# Designing an antibody Fv against a PqqD family protein

The target is a PqqD family protein from Alicyclobacillus ferrooxydans: MSCVYRWGAQVESVSVDEEWLVMDPENMSMTKLEDVAAFIWSRLQMPCTIDALVSRVVVEFDVSRAQAESDVVQFLNELQVMGLVERND

The starting Fv, numbered sequentially along each chain: VH: QVQLVQSGGEVKKPGASVKVSCKASGYNVKEGFISWVRQAPGQGLEWMGWIGIEFGFTKYAQKVQGRVSMTIDTHTSTANMELRSLRSDDTAVYYCAKLTVFTDSSGDSEDELVWGQGTTVTVSS VL: DVVMTQSPLSLPVTLGQPASISCRSSQSALDKNGDTNLSWFQQRPGQSPRRLIYKVSNRDSGVPDRFSGSGSGTDFTLKISRVEAEDVGVYYCMQLYKGTWTFGGGTKVEIK

This is the structural model for those sequences.
């Protein structure tokens, strides 16, 4: 029953040298993601819950769960505002 | 800074094809979109379509859909627009424009639009 | 299909006086934030177009502050606070919506 997040249907994205480039053809805009942002973005190719994302960030970056949760939630909010992800209940 | 230099003017007969090229030079030429806009003599601006530089994804205006192809050669940073089955009402100046709307995860952003000098295509029998 | 209507089609002005150009969209084209991606372009005689304003009210780099944009919904305005001789040309609004560029018909600014 947890909400899942994934790339928006219109989004095109490629990985280059551990970074991700995200294209929004509807707004003709591009976003470059690196480090933790790139990691989270790569997971969103498939539907993911916040809890699953947080668990992966904790392992990959050796940070506290509280810090990972804060970062994941903030980043997903930013992506939603930009229209780059979909949220499904 | 980015500069766009277009190929020279052309005279064509109805039914022929034309290819207009647009070479980008400067910083960050591999990112953004190349949009094509034409202007018939004494008329306003008419959008024809665009191509995403890194992705090669295209979108065409309905009026020219089926007659236009847009490509980009990333080695030479040259975009090409080919218009087929030319008609007299395709006589126009053809412009390329590079749009870069860019944000990175560190918060840096860019919104830049640069135009080529235009290429006159004349279609006459 | 979106239609962008500009008025007036021709605008004779006196040097040093203000000028105002209207652009109306046939339908509202809001993004997720309730904003419209509307730009204003200047085309001087014999030159390529040049963007003046993007996203309704942001001046592009190097554009003099006598140019300003405003509006919301379907109604948008470009203002020139004090017209200079170099401002002669044709001005176009353009809306970007779902990847499509739609230009207005243009407004020709001339010095009286």

All structures and effects described here are computational predictions, judged at the binding interface, and none was measured.

1. VH T103L with VL K98E left the modelled interaction about as strong as in the starting design. In CDR-H3, T103 had formed backbone hydrogen bonds with target M30 and K32. Leucine kept the M30 bond, made another to T31 and packed against S29, but the bonds from VH 103 and VH S105 to target K32 disappeared, so gains and losses may have cancelled. VL 98 only grazed target E26 with either charge. The starting design remained the running best.

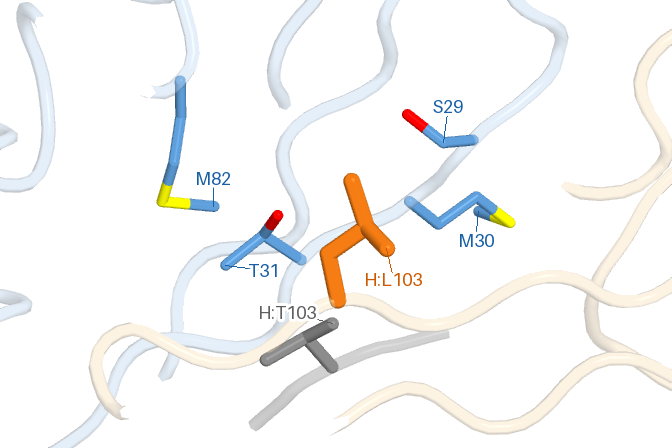
VH T103L near target S29, M30, T31 and M82, with the old side chain gray, the new one orange and target residues blue. These views use one predicted model apiece and draw its polar contacts as dashes; the text counts only contacts that most of the models share.

2. The pair VH T103R and VH S105D was predicted to be tolerated, with no gain to carry forward. Both positions kept their backbone hydrogen bonds, and the arginine reached target M82. The aspartate added packing against target E34 and A37, but put its negative charge beside that of E34, which may have offset the extra contact.

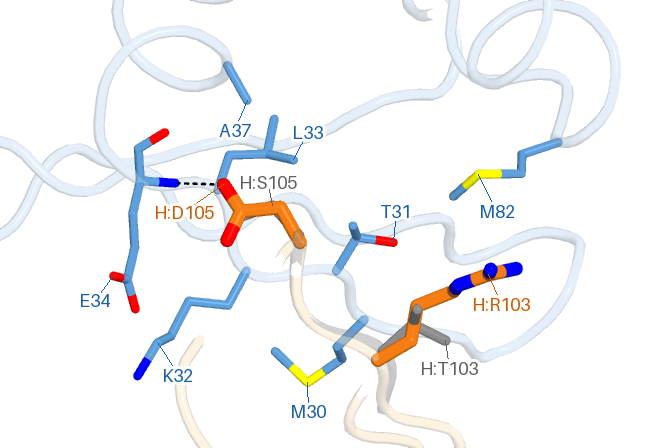
VH S105D and T103R beside target M30 to E34, A37 and M82.

3. Combining VH F102P with VL L96I gave a large predicted loss. F102 had lain against target L21, M30 and K32, and L96, in CDR-L3, against target N27 and M28. The variant could not be placed reliably on the target. Proline may have distorted the hydrogen-bonded stretch of CDR-H3, though the branched isoleucine could also have been responsible.

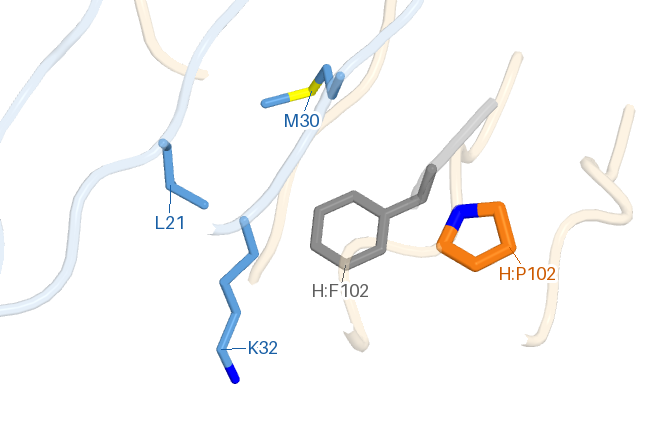
VH F102P with target L21, M30 and K32.

4. With VH F55Y and VH T103D, the variant badly underperformed in silico and had no dependable binding pose. F55, in CDR-H2, had covered a largely nonpolar strand surface formed by target E12, S13, V14, L21, M23 and M30. Burying a hydroxyl there could be costly, as could a carboxylate at VH 103, and the effects could not be separated.

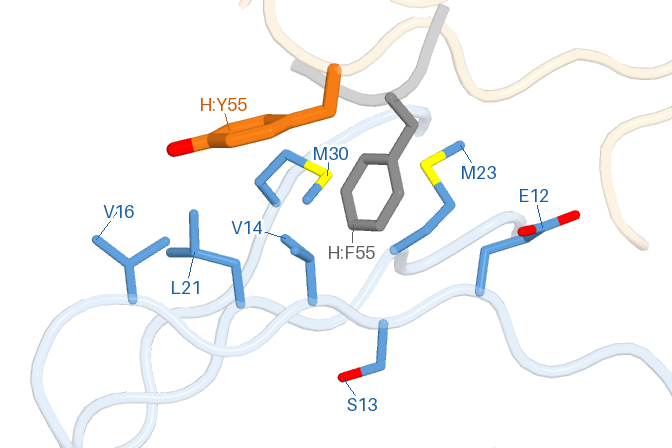
VH F55Y among target E12, S13, V14, V16, L21, M23 and M30.

5. The predicted effect of VH G32K with VH F33L, both in CDR-H1, was neutral, and neither was kept. F33 had packed against target M23, M28 and S29. Leucine held M28 and picked up M30, while VH W50 took over contact with M23 and VH F57 gained target E12. Neighbouring rings apparently compensated for the smaller side chain. The lysine, like the glycine, hardly met target M30.

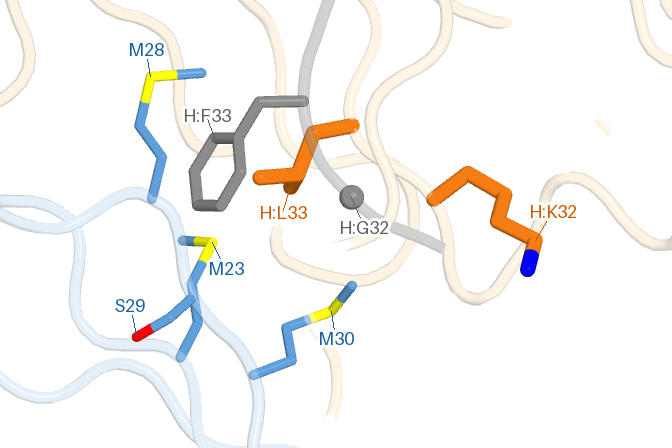
VH F33L and G32K next to target M23, M28, S29 and M30.

6. VH F33M together with VH S105G was predicted to be severely damaging. No trustworthy pose emerged to compare with the packing of F33 or the hydrogen bonds from S105 to target K32 and E34. A flexible methionine might fill the site poorly, and glycine might loosen CDR-H3, but neither replacement was tested alone.

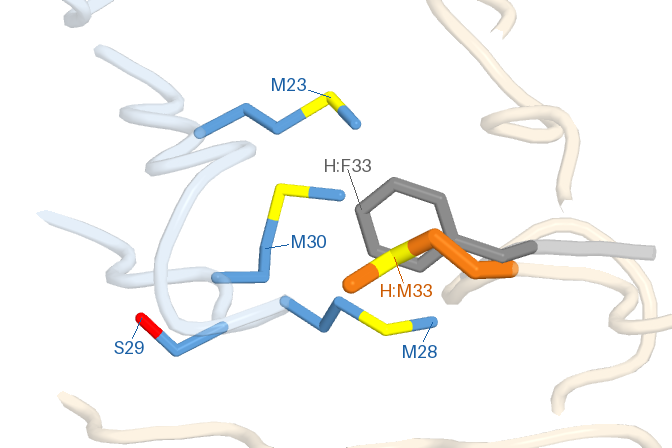
VH F33M facing target M23, M28, S29 and M30.

7. When VH G32I was paired with VH T103P, the modelled interaction got much weaker. Proline still touched target M30 and K32, but the backbone hydrogen bonds were gone, in keeping with its lack of an amide hydrogen. Isoleucine made new contact with target M23, P25 and M30, yet the pose shifted, taking VH E54 off L21 and VH F55 off L21 and M30. The new packing seemingly could not make up for the disrupted backbone pairing and CDR-H2 fit.

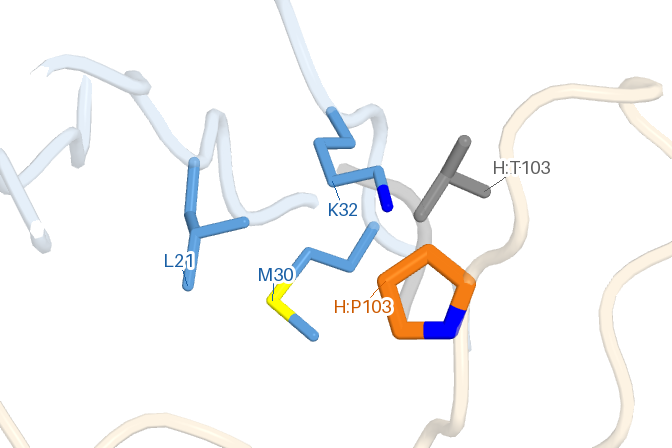
VH T103P with target L21, M30 and K32, the old binder superposed on the new pose.

8. VH F55Y, this time with VL G99D, produced a large predicted loss. The pose was too uncertain to read. G99 had formed a backbone hydrogen bond with target E26, so aspartate would have brought like charges together. Still, tyrosine at VH 55 had now accompanied a collapse with different partners, which cast suspicion on its hydroxyl without proving the case.

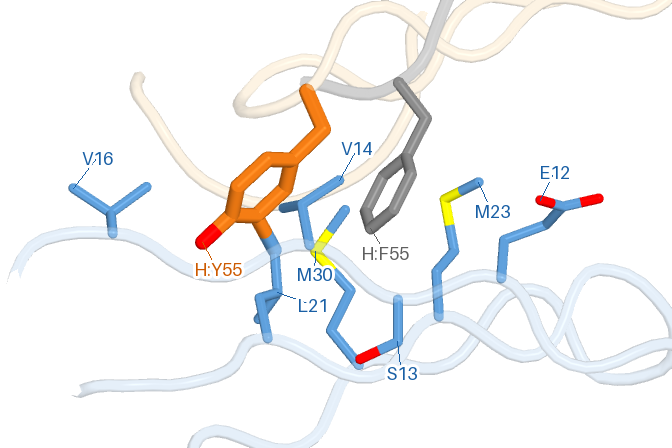
VH F55Y against target E12, S13, V14, V16, L21, M23 and M30.

9. For VL N33H plus VL G99R, the predicted effect was negative. Arginine might have been expected to pair with target E26, but it packed against P25, and the backbone bond to E26 was lost. VH W50 and F57 both left P25, suggesting that the long side chain disturbed the fit around this target loop. In CDR-L1, the histidine merely swapped a faint contact with target V81 for one with N27.

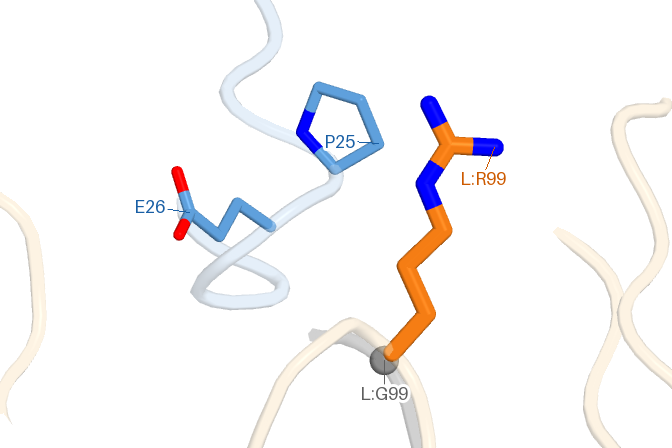
VL G99R by target P25 and E26, the old binder overlaid on the new pose.

10. A variant carrying VH F102E and VH S105L performed about the same in silico as the running best and was not adopted. Glutamate gave up the ring's packing on target L21, M30 and K32. Leucine lost the serine's hydrogen bonds but stayed on target L33 and reached F75, and VH V101 lost its backbone bond to M30. Either the new hydrophobic contact compensated, or F102 mattered less than its contacts implied.

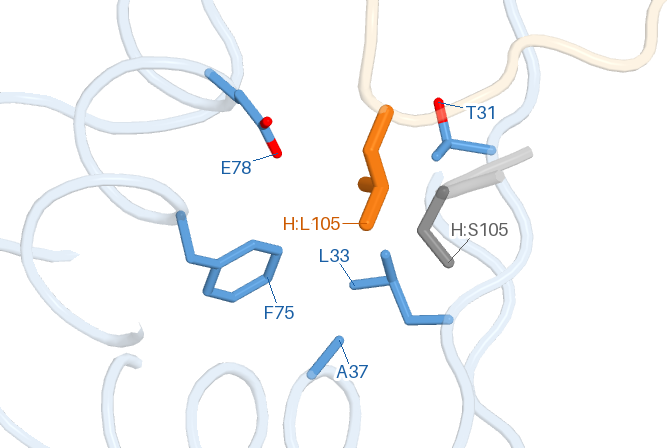
VH S105L near target T31, L33, A37, F75 and E78, with the old binder laid over the new pose.

11. The replacements VH E54D and VL L96F weakened the modelled interaction. E54 had packed against target L21, which the shorter aspartate scarcely reached, so some nonpolar contact was probably lost. Phenylalanine met the same target N27 and M28 as leucine had, and the contacts did not show whether its bulk added to the cost.

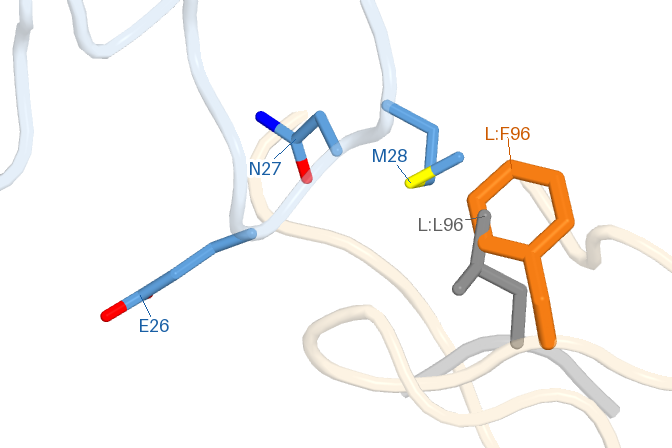
VL L96F alongside target E26, N27 and M28.

12. The variant with VH W50Y and VL G99A underperformed in silico. Tyrosine kept target M28 but exchanged the tryptophan's packing on P25 for a hydrogen bond to its backbone. Alanine preserved the bond to target E26 and added packing there. Losing the broad indole surface was a plausible cause, although the alanine could have strained a backbone suited to glycine.

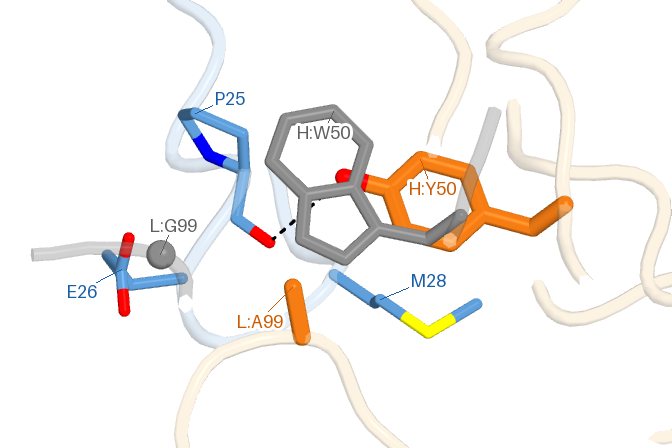
VH W50Y and VL G99A around target P25, E26 and M28.

13. VH G52N with VH T103Y brought a predicted gain and became the running best. Tyrosine retained the backbone bonds to target M30 and K32 and packed against S29, T31 and M82. Asparagine reached target M23, where glycine had made no steady contact, and VH E54 gained M30. Both replacements thus appeared to add buried surface while preserving the backbone pairing, and neither could take sole credit.

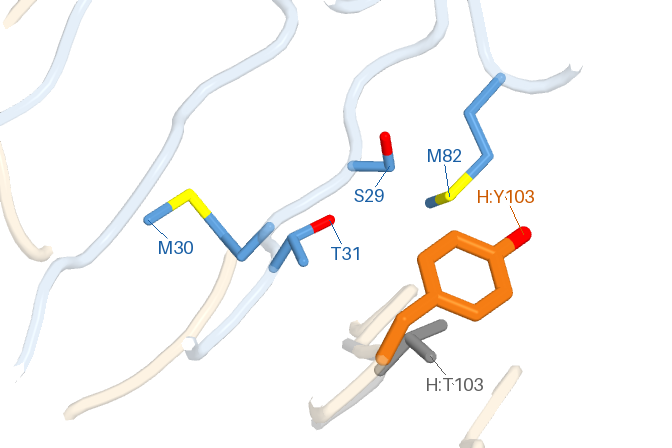
VH T103Y with target S29, M30, T31 and M82.

14. On that background, VH E31Y with VH F102N was predicted to be advantageous, and both were carried forward. Neither new residue touched the target steadily. As the F102 ring left target L21 and M30, VH Y103 moved onto them and VH V101 packed on M30, while VH F33 and V101 lost S29 and VH L99 lost M28. The contacts did not clearly explain the gain, which may have come from CDR-H3 resettling or from removing a negative charge near an acidic target.

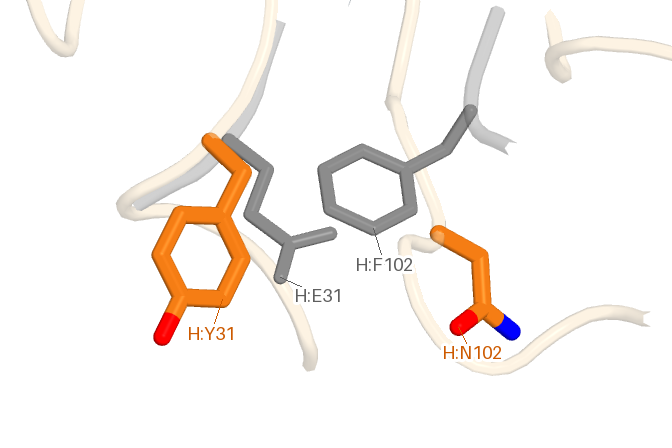
VH F102N and E31Y, with the old binder superposed on the new pose and no target residue close enough to draw.

15. Against the new running best, VH F55G with VH Y103F gave a predicted loss. Glycine abandoned the broad patch under F55, leaving only a glancing contact with target V14. Phenylalanine at VH 103 kept target L21, M30 and K32 but lost T31. Elsewhere, VH F57 left target P25 and VL K32 left target G83, despite new contacts from VH Y31 and L99. Removing the F55 ring was the likelier cause.

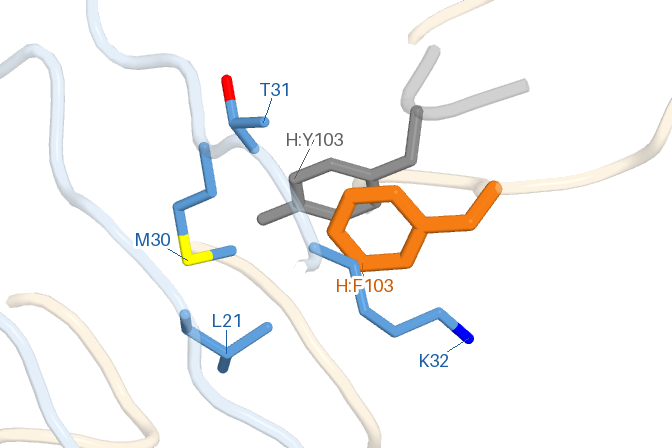
VH Y103F beside target L21, M30, T31 and K32.

16. With VH E54F and VH F57K, the modelled interaction got stronger, and the variant became the running best. Phenylalanine at VH 54 kept target L21 and traded M30 for V14, putting a ring in place of a charge on a nonpolar surface. Lysine still packed against target M23 and P25, presumably through its aliphatic stem, and turned the contact with E12 into a salt bridge. VH Y31 gained target L21, VH F33 and L99 recovered S29 and M28, and VH Y103 moved off L21 and M30. Either replacement, or both, could have supplied the gain.

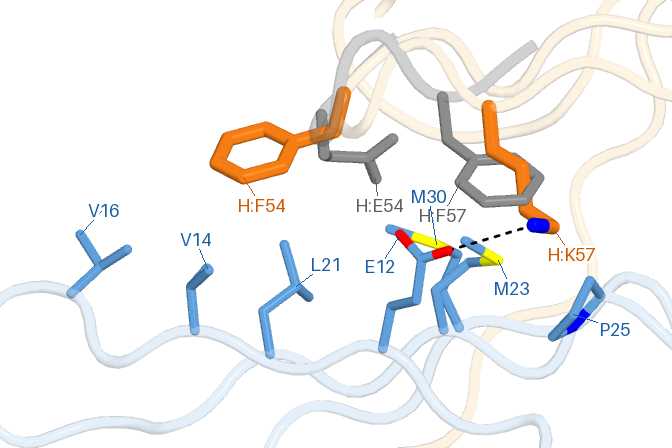
VH F57K and E54F over target E12, V14, V16, L21, M23, P25 and M30.

The best design overall combined VH E31Y, G52N, E54F, F57K, F102N and T103Y with an unchanged VL. It far outperformed the start in silico, with a confidently predicted interface: VH: QVQLVQSGGEVKKPGASVKVSCKASGYNVKYGFISWVRQAPGQGLEWMGWINIFFGKTKYAQKVQGRVSMTIDTHTSTANMELRSLRSDDTAVYYCAKLTVNYDSSGDSEDELVWGQGTTVTVSS VL: DVVMTQSPLSLPVTLGQPASISCRSSQSALDKNGDTNLSWFQQRPGQSPRRLIYKVSNRDSGVPDRFSGSGSGTDFTLKISRVEAEDVGVYYCMQLYKGTWTFGGGTKVEIK

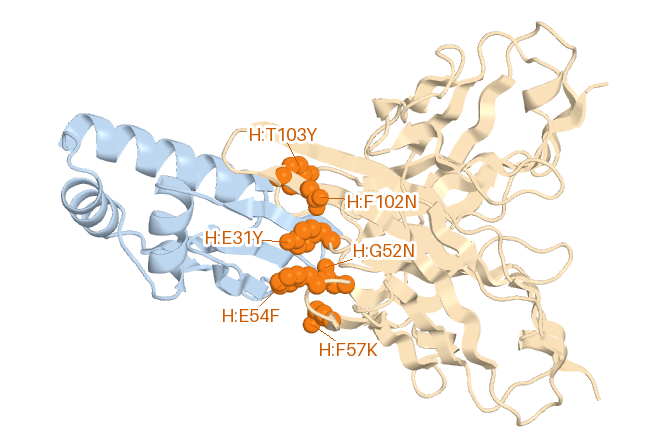
The final complex, with the target pale blue, the binder pale orange and side chains that differ from the start as orange spheres.

The predictions favor a binder that pairs backbone to backbone with the target strand at M30 and K32, through VH 101, 103 and 105, and covers the nearby hydrophobic surface. They favor phenylalanines at VH 54 and 55 over the target V14 and L21 patch, lysine at VH 57 opposite target E12, and tyrosine at VH 103 reaching target M82. Target M28 is best surrounded by nonpolar side chains, here VH F33, W50 and L99 and VL L96 and W101, with glycine at VL 99 bonding to the backbone of target E26. VH 102 needs no ring. Since replacements always came in pairs, the warnings are tentative, but the predictions argue against proline at VH 102 or 103, tyrosine or glycine at VH 55, smaller residues at VH 50 or 54, and any of the side chains tried at VL 99.